Mutating a minibinder against an ABC transporter ATP-binding protein

The target is an ABC transporter ATP-binding protein from a Vulcanimicrobiota bacterium.

Target sequence: MAAPVQLIHVFKSYVDPPVYIVDDFSLSINENEFFCLVGPSGCGKSTVLKLIAGILTPTKGELVRPARVGMVFQSYALLPWLTVQGNIEFAARMQGFDSDKVDAVTQRYLKMVHLEGYAARYPRELSGGQRQRVGIARALAIEEEVLLLDEPFSALDPVIVDELHQNLLEIWKATNKTIIMISHHFEEAVLLADRIGVMCDGALKEIIDVSLPRPRTEEQAPFMLEVKKLRSCLTPAP

Starting binder sequence: MSKKIRIFLKALLEFLRYLNPNKDISPEDIKEIVKKFKEFIKNKSNMEKIEKILKEAGFSDETIDEFLEFFIFIKIFVSKDD

Structure prediction before any mutation:
Amino acid sequence: MAAPVQLIHVFKSYVDPPVYIVDDFSLSINENEFFCLVGPSGCGKSTVLKLIAGILTPTKGELVRPARVGMVFQSYALLPWLTVQGNIEFAARMQGFDSDKVDAVTQRYLKMVHLEGYAARYPRELSGGQRQRVGIARALAIEEEVLLLDEPFSALDPVIVDELHQNLLEIWKATNKTIIMISHHFEEAVLLADRIGVMCDGALKEIIDVSLPRPRTEEQAPFMLEVKKLRSCLTPAP
Amino acid sequence: MSKKIRIFLKALLEFLRYLNPNKDISPEDIKEIVKKFKEFIKNKSNMEKIEKILKEAGFSDETIDEFLEFFIFIKIFVSKDD
Repeated sequence: MAAPVQLIHVFKSYVDPPVYIVDDFSLSINENEFFCLVGPSGCGKSTVLKLIAGILTPTKGELVRPARVGMVFQSYALLPWLTVQGNIEFAARMQGFDSDKVDAVTQRYLKMVHLEGYAARYPRELSGGQRQRVGIARALAIEEEVLLLDEPFSALDPVIVDELHQNLLEIWKATNKTIIMISHHFEEAVLLADRIGVMCDGALKEIIDVSLPRPRTEEQAPFMLEVKKLRSCLTPAP
Repeated sequence: MSKKIRIFLKALLEFLRYLNPNKDISPEDIKEIVKKFKEFIKNKSNMEKIEKILKEAGFSDETIDEFLEFFIFIKIFVSKDD
């Protein structure tokens, strides 16, 4: 009913006197929305994500967030001494699910990310794309409404990323999650998101509604027009 | 509660052992690092102190970055009731 994530004039500094990495940042993210935050490296995107995750507290301003979120890290942060199945089960157990539910959610999300046959493998035996899928399944297994993705495709070979994008969209549709993703690739954001926030120098410069119907391809003229709108938000006036 | 924190400390210990395969950092030093991290599990905004401790112990920047994301993963499950 209420928006699950709201930042209301949020500021964040790591130092005193303050130097604001996040500087008067306001954003409301709708239930079941795929939202993407884009911008240059170092502009504060990861700090915003950590605020939403509850890892950081705002220096000032107001933050409405769920008590817990699913999160996929840039390195995926898998437990290397555990199998694929073990990684997913660990999160479900720490969420407090009983053994029957741990088994059920583990199998459900292994199937959803197409890794049923890899349950007994360890992270070192997986491709980067397969590790990403384990990270997604682990984040889903705690069954929270909000899923945070921290540059989930940035370390992957572009050749395989299209398949992973489609799998993520399938998961989003099947689970009715609210997704908040960080990316530095404008084309990726236009491909995936309902709305895109453009962040620069700690501030939210623009929010763009992506009006293109799904499925989307980069080969469509309207697609490239949307990408141009995003790029223009960061281009200084001559 | 206390059980969840013990599970997390064991996981931290296992991950630091994994990141130290040549045992360049002594087992005693790793145990002392984990004891220091016990207080940080409950507190927000202590990532800089964790990074400093790991650098002083001899871990590389790449290894520290990997550990910090794992530490964040653990903290998602911690509440004030733990």

All structures here are computed, and each outcome comes from comparing predictions, not measurements.

1. What does F77->I do in the binder's fourth helix? The modelled interaction gets weaker. In the parent, the best design so far, F77 lies against target R68, A91, M94, Q95 and I142, and its backbone hydrogen-bonds to R68. Isoleucine keeps only A91 and M94. It is still hydrophobic, but probably too short to fill this largely nonpolar pocket.

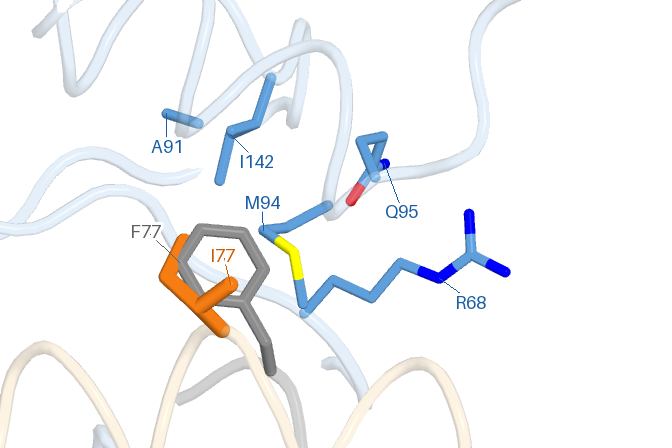
F77->I, with the old side chain in gray, the new one in orange, and target R68, A91, M94, Q95 and I142 in blue. In every panel, a dashed line is a polar contact in that particular model; the discussion ignores those that don't recur across predictions.

2. How does alanine fare at the same position, in F77->A? This variant is predicted to bind much more weakly. Of the ring's partners on the target, only M94 remains, and neighboring binder I76 stops resting against target R68. A lone methyl group presumably leaves most of the pocket empty.

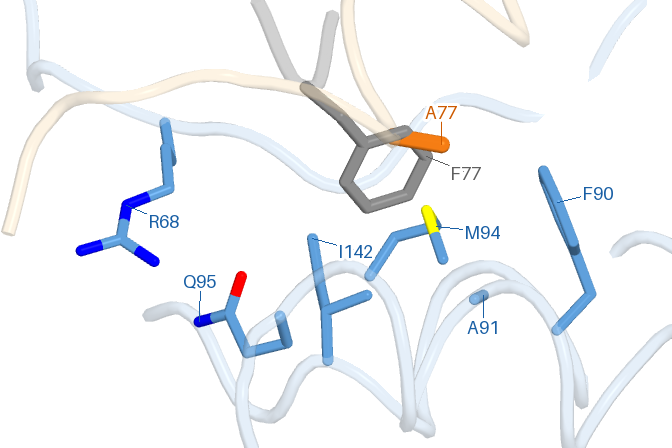
F77->A among target R68, F90, A91, M94, Q95 and I142.

3. What happens with I74->Y, also in helix 4? It comes out far behind in the prediction. Binder I74 touches target F90, whereas tyrosine finds no lasting partner. Nearby contacts shift too: binder F77 gains target F73 and A139, but both it and I76 lose their packing against target R68. The larger, more polar ring may alter how the helix sits.

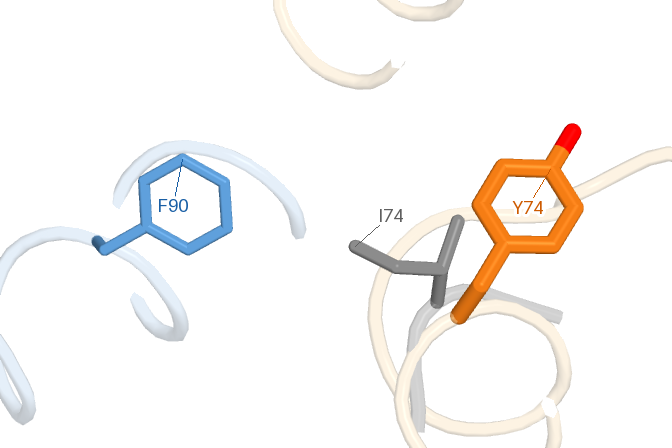
I74->Y beside target F90.

4. What is the effect of D65->L, earlier in helix 4? Predicted binding is stronger, and this variant becomes the parent. Neither aspartate nor leucine touches the target consistently in this comparison, so the contacts do not explain the gain. Leucine generally favors a helix more than aspartate does and might steady this one; removing a negative charge could also matter.

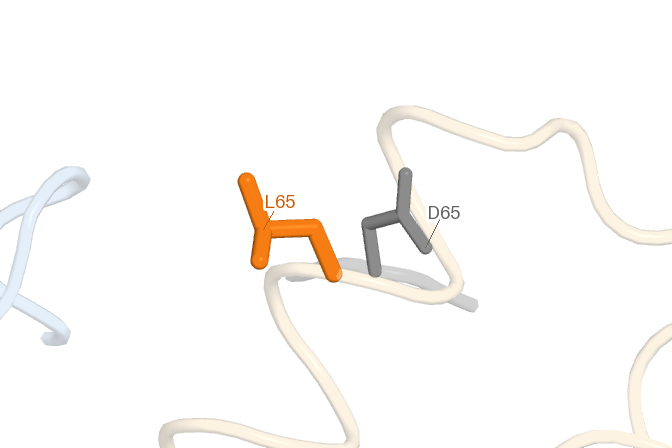
D65->L, with no target residue near enough to be drawn.

5. How does the new parent respond to E69->Q in helix 4? The variant is expected to be a much weaker binder. Binder E69 lies against target F73 and hydrogen-bonds to the backbone of target Q74 and S75 and to the S75 side chain. With glutamine, the binder cannot be placed reliably. The side chains are similar in size, which suggests that this site needs the carboxylate, a strong hydrogen-bond acceptor, even with the like-charged target D150 nearby.

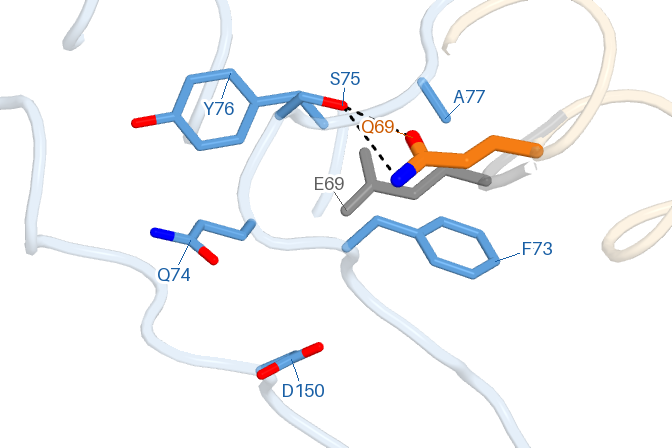
E69->Q near target F73, Q74, S75 and D150.

6. What comes of adding a hydroxyl to the binder's ring with F77->Y? The modelled interaction gets much weaker. Tyrosine keeps target A91 and I142, reaches A139 and hydrogen-bonds to the backbone of M71, but gives up M94 and the bond to R68. Binder K4 and F8 also lose contacts with target M94. Accommodating the polar tip seems to reposition the ring, at a cost the new bond does not repay.

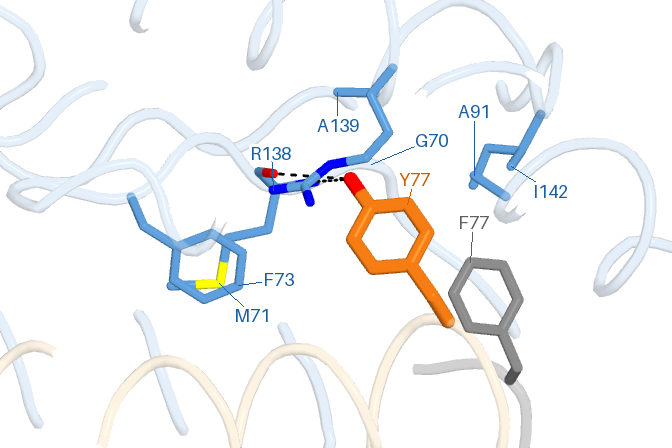
F77->Y among target M71, F73, A91, R138, A139 and I142.

7. What does Y18->D do in the binder's first helix? Predicted binding is about the same, and the parent is kept. Tyrosine rests on target P80, while aspartate has no regular partner. Binder I7 also loses target F90 and M94, but binder L12 gains target W81 and binder F70 gains target A77 and P80. These shifts may offset one another.

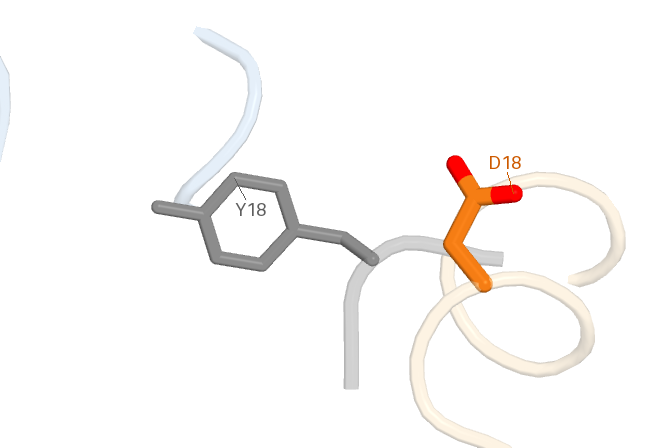
Y18->D, with the old binder overlaid on the new pose and no target residue close enough to draw.

8. How does F77->I fare now that the parent carries L65? It comes out behind in the prediction, as it did before. Isoleucine holds on to target M94 but loses A91 and I142, and the binder's backbone no longer hydrogen-bonds to target R68 from either position 76 or 77. A new contact between binder K80 and target R68 apparently cannot make up for the missing ring.

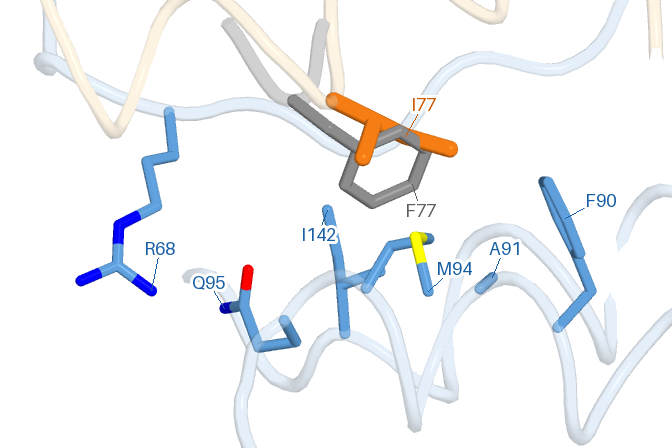
F77->I with target R68, F90, A91, M94, Q95 and I142.

9. What follows from E14->G in helix 1? The variant is predicted to bind more weakly. Binder E14 lies against target W81, and glycine has no side chain to do so. The hydrogen bond from binder K4 to the backbone of target M94 also disappears. Both the lost contacts and glycine's tendency to loosen helices could contribute.

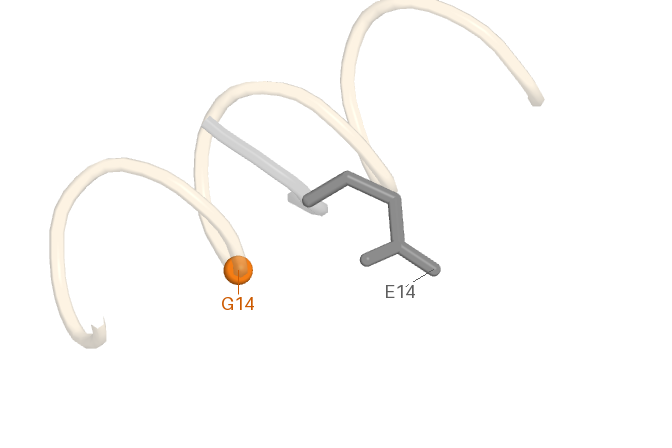
E14->G, with the old binder superimposed on the new pose and no target residue near enough to show.

10. What about K4->L, near the start of helix 1? Predicted binding is far weaker. Although binder K4 sits near the like-charged target R68, it donates a hydrogen bond to the backbone of target M94. Leucine's side chain cannot make that bond and only grazes M94. The bond appears to be worth more than any relief from charge repulsion.

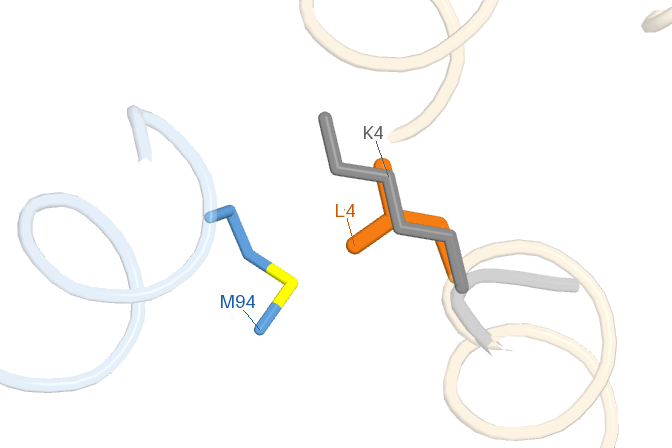
K4->L beside target M94.

11. How does I72->M in helix 4 compare with the parent? The two come out about level in the prediction, so the mutation is not carried forward. Methionine keeps target I55 and F73 and trades M71 for K50, while binder I76 picks up target F73. This spot seems able to take either a branched or a flexible hydrophobic side chain.

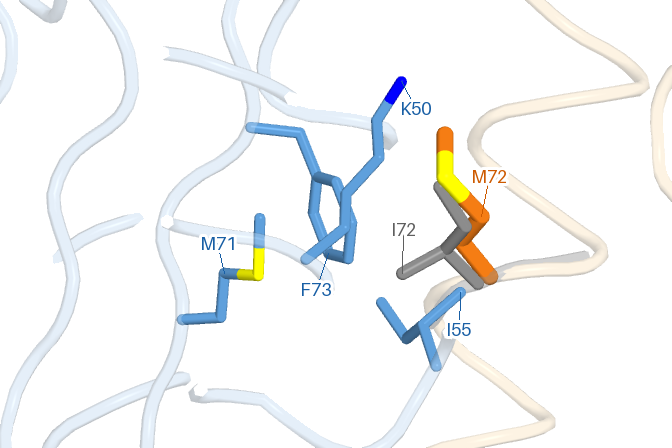
I72->M among target K50, I55, M71 and F73.

12. What happens when E69->R reverses a charge on the binder? This variant is predicted to bind far more weakly, and its position on the target is too uncertain to read contacts from. Arginine could in principle pair with target D150. However, its side chain donates hydrogen bonds where glutamate accepts them, so it probably cannot replace the bonds to target Q74 and S75.

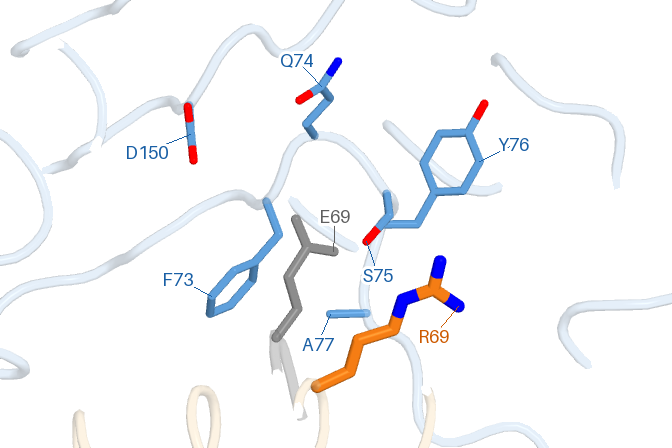
E69->R near target F73, Q74, S75 and D150.

13. What is the result of F8->K in helix 1? The modelled interaction gets much weaker. Binder F8 presses against target M94, which lysine hardly reaches. Binder K4 also loses its hydrogen bond to that residue's backbone, and binder K75 leaves target I55. An aromatic ring is a good partner for methionine, and a charged chain is likely a poor cover for this nonpolar patch.

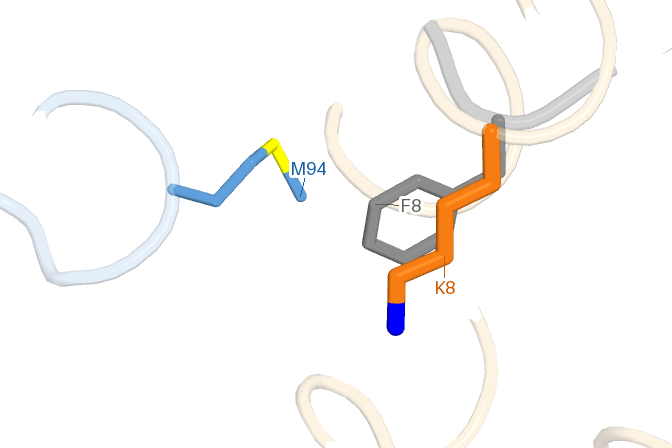
F8->K next to target M94.

14. What does an aromatic ring do in helix 1, with E14->F? The variant is expected to be a weaker binder. Phenylalanine touches target W81 just as glutamate does, and no other contact changes, so the contacts leave this result unexplained. Taken with the glycine variant, it suggests that glutamate offers something beyond touching W81, perhaps its charge or its compatibility with water.

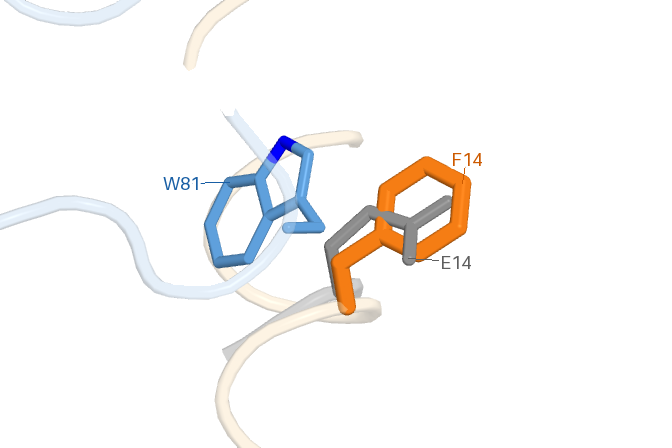
E14->F beside target W81.

15. How does the binder fare with F73->I in helix 4? It falls far behind the parent in the prediction. Binder F73 nestles among the target's own F73, F90 and R138, where a flat ring suits both the aromatic neighbors and the arginine. With isoleucine, no dependable binding arrangement emerges. The site probably needs the ring's shape and reach as well as its hydrophobicity.

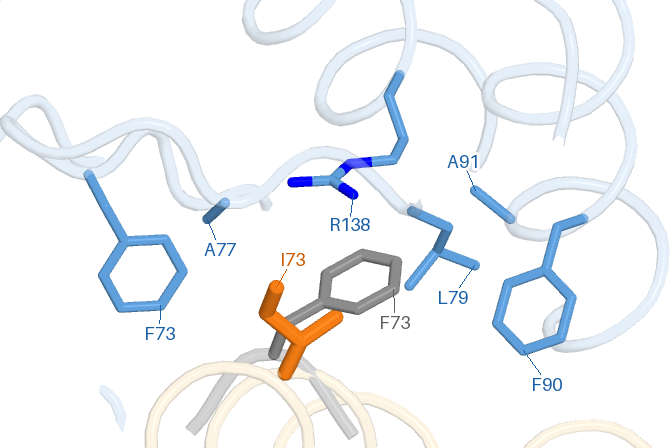
Binder F73->I among target F73, A77, L79, F90, A91 and R138.

16. And what of lysine in helix 4, with E69->K? Predicted binding is much weaker. Lysine touches target S75 and A77 but makes none of glutamate's hydrogen bonds, and binder I72 slips off target I55 and M71. New contacts from binder Y18 and F70 to target W81 do not compensate. Like glutamine and arginine, lysine points to a need for a negatively charged acceptor here.

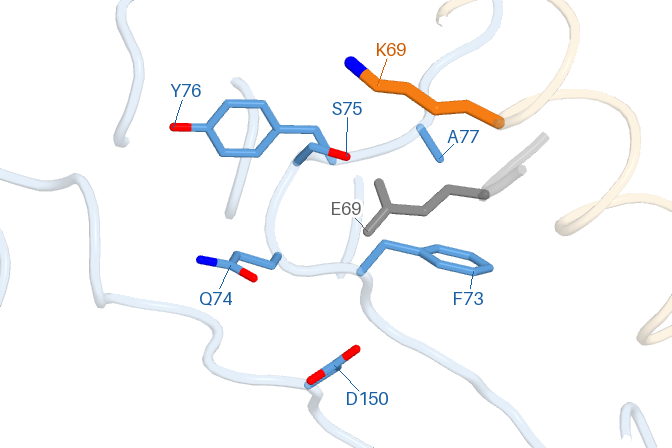
E69->K near target F73, Q74, S75, A77 and D150.

17. What does I5->Q do in helix 1? The variant is predicted to bind more tightly, and the mutation is kept. Neither residue has a consistent contact with the target. Elsewhere, binder I76 gains target F73 and binder I72 loses target M71, an exchange that does not clearly explain the gain. A polar side chain may simply suit this position outside the interface better.

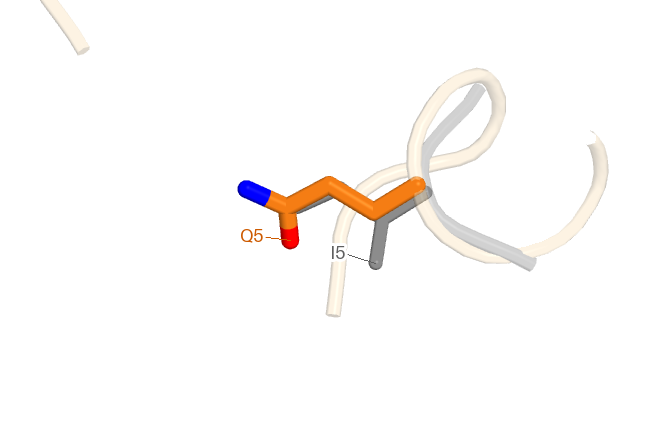
I5->Q, with no target residue close enough to be drawn.

The best design overall is D65->L/I5->Q. It is expected to be a much stronger binder than the starting design, and its interface is predicted with confidence. In this final model, binder L65 lies against target Q74 and S75, although it shows no steady contact when first introduced.

Final binder sequence: MSKKQRIFLKALLEFLRYLNPNKDISPEDIKEIVKKFKEFIKNKSNMEKIEKILKEAGFSDETILEFLEFFIFIKIFVSKDD

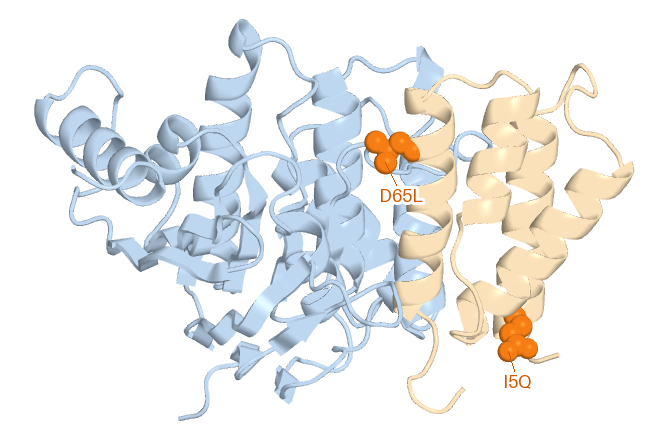
The whole final complex, with the target in pale blue, the binder in pale orange and the side chains that differ from the start as orange spheres.

What, then, does this target want from a binder? The predictions favor a helix carrying phenylalanine at binder positions 73 and 77, the first among target F73, F90 and R138 and the second against target R68, A91, M94 and I142. They also favor glutamate at binder position 69, hydrogen-bonding around target S75 despite the nearby D150. Isoleucine at binder position 74 suits target F90, while position 72 accepts isoleucine or methionine.

On the binder's first helix, the predictions favor lysine at position 4 to bond with the backbone of target M94, phenylalanine at 8 to cover that methionine, and glutamate at 14 beside target W81. Binder position 18 tolerates aspartate in place of tyrosine.

The mutations to avoid, by these predictions, are shrinking the rings at binder positions 73 and 77, putting tyrosine at 74 or 77, neutralizing or reversing the charge at 69, and placing leucine at 4, lysine at 8, or glycine or phenylalanine at 14. The predicted gains come from leaving these contact residues intact and changing positions that start without a steady target contact, with leucine at 65 and glutamine at 5.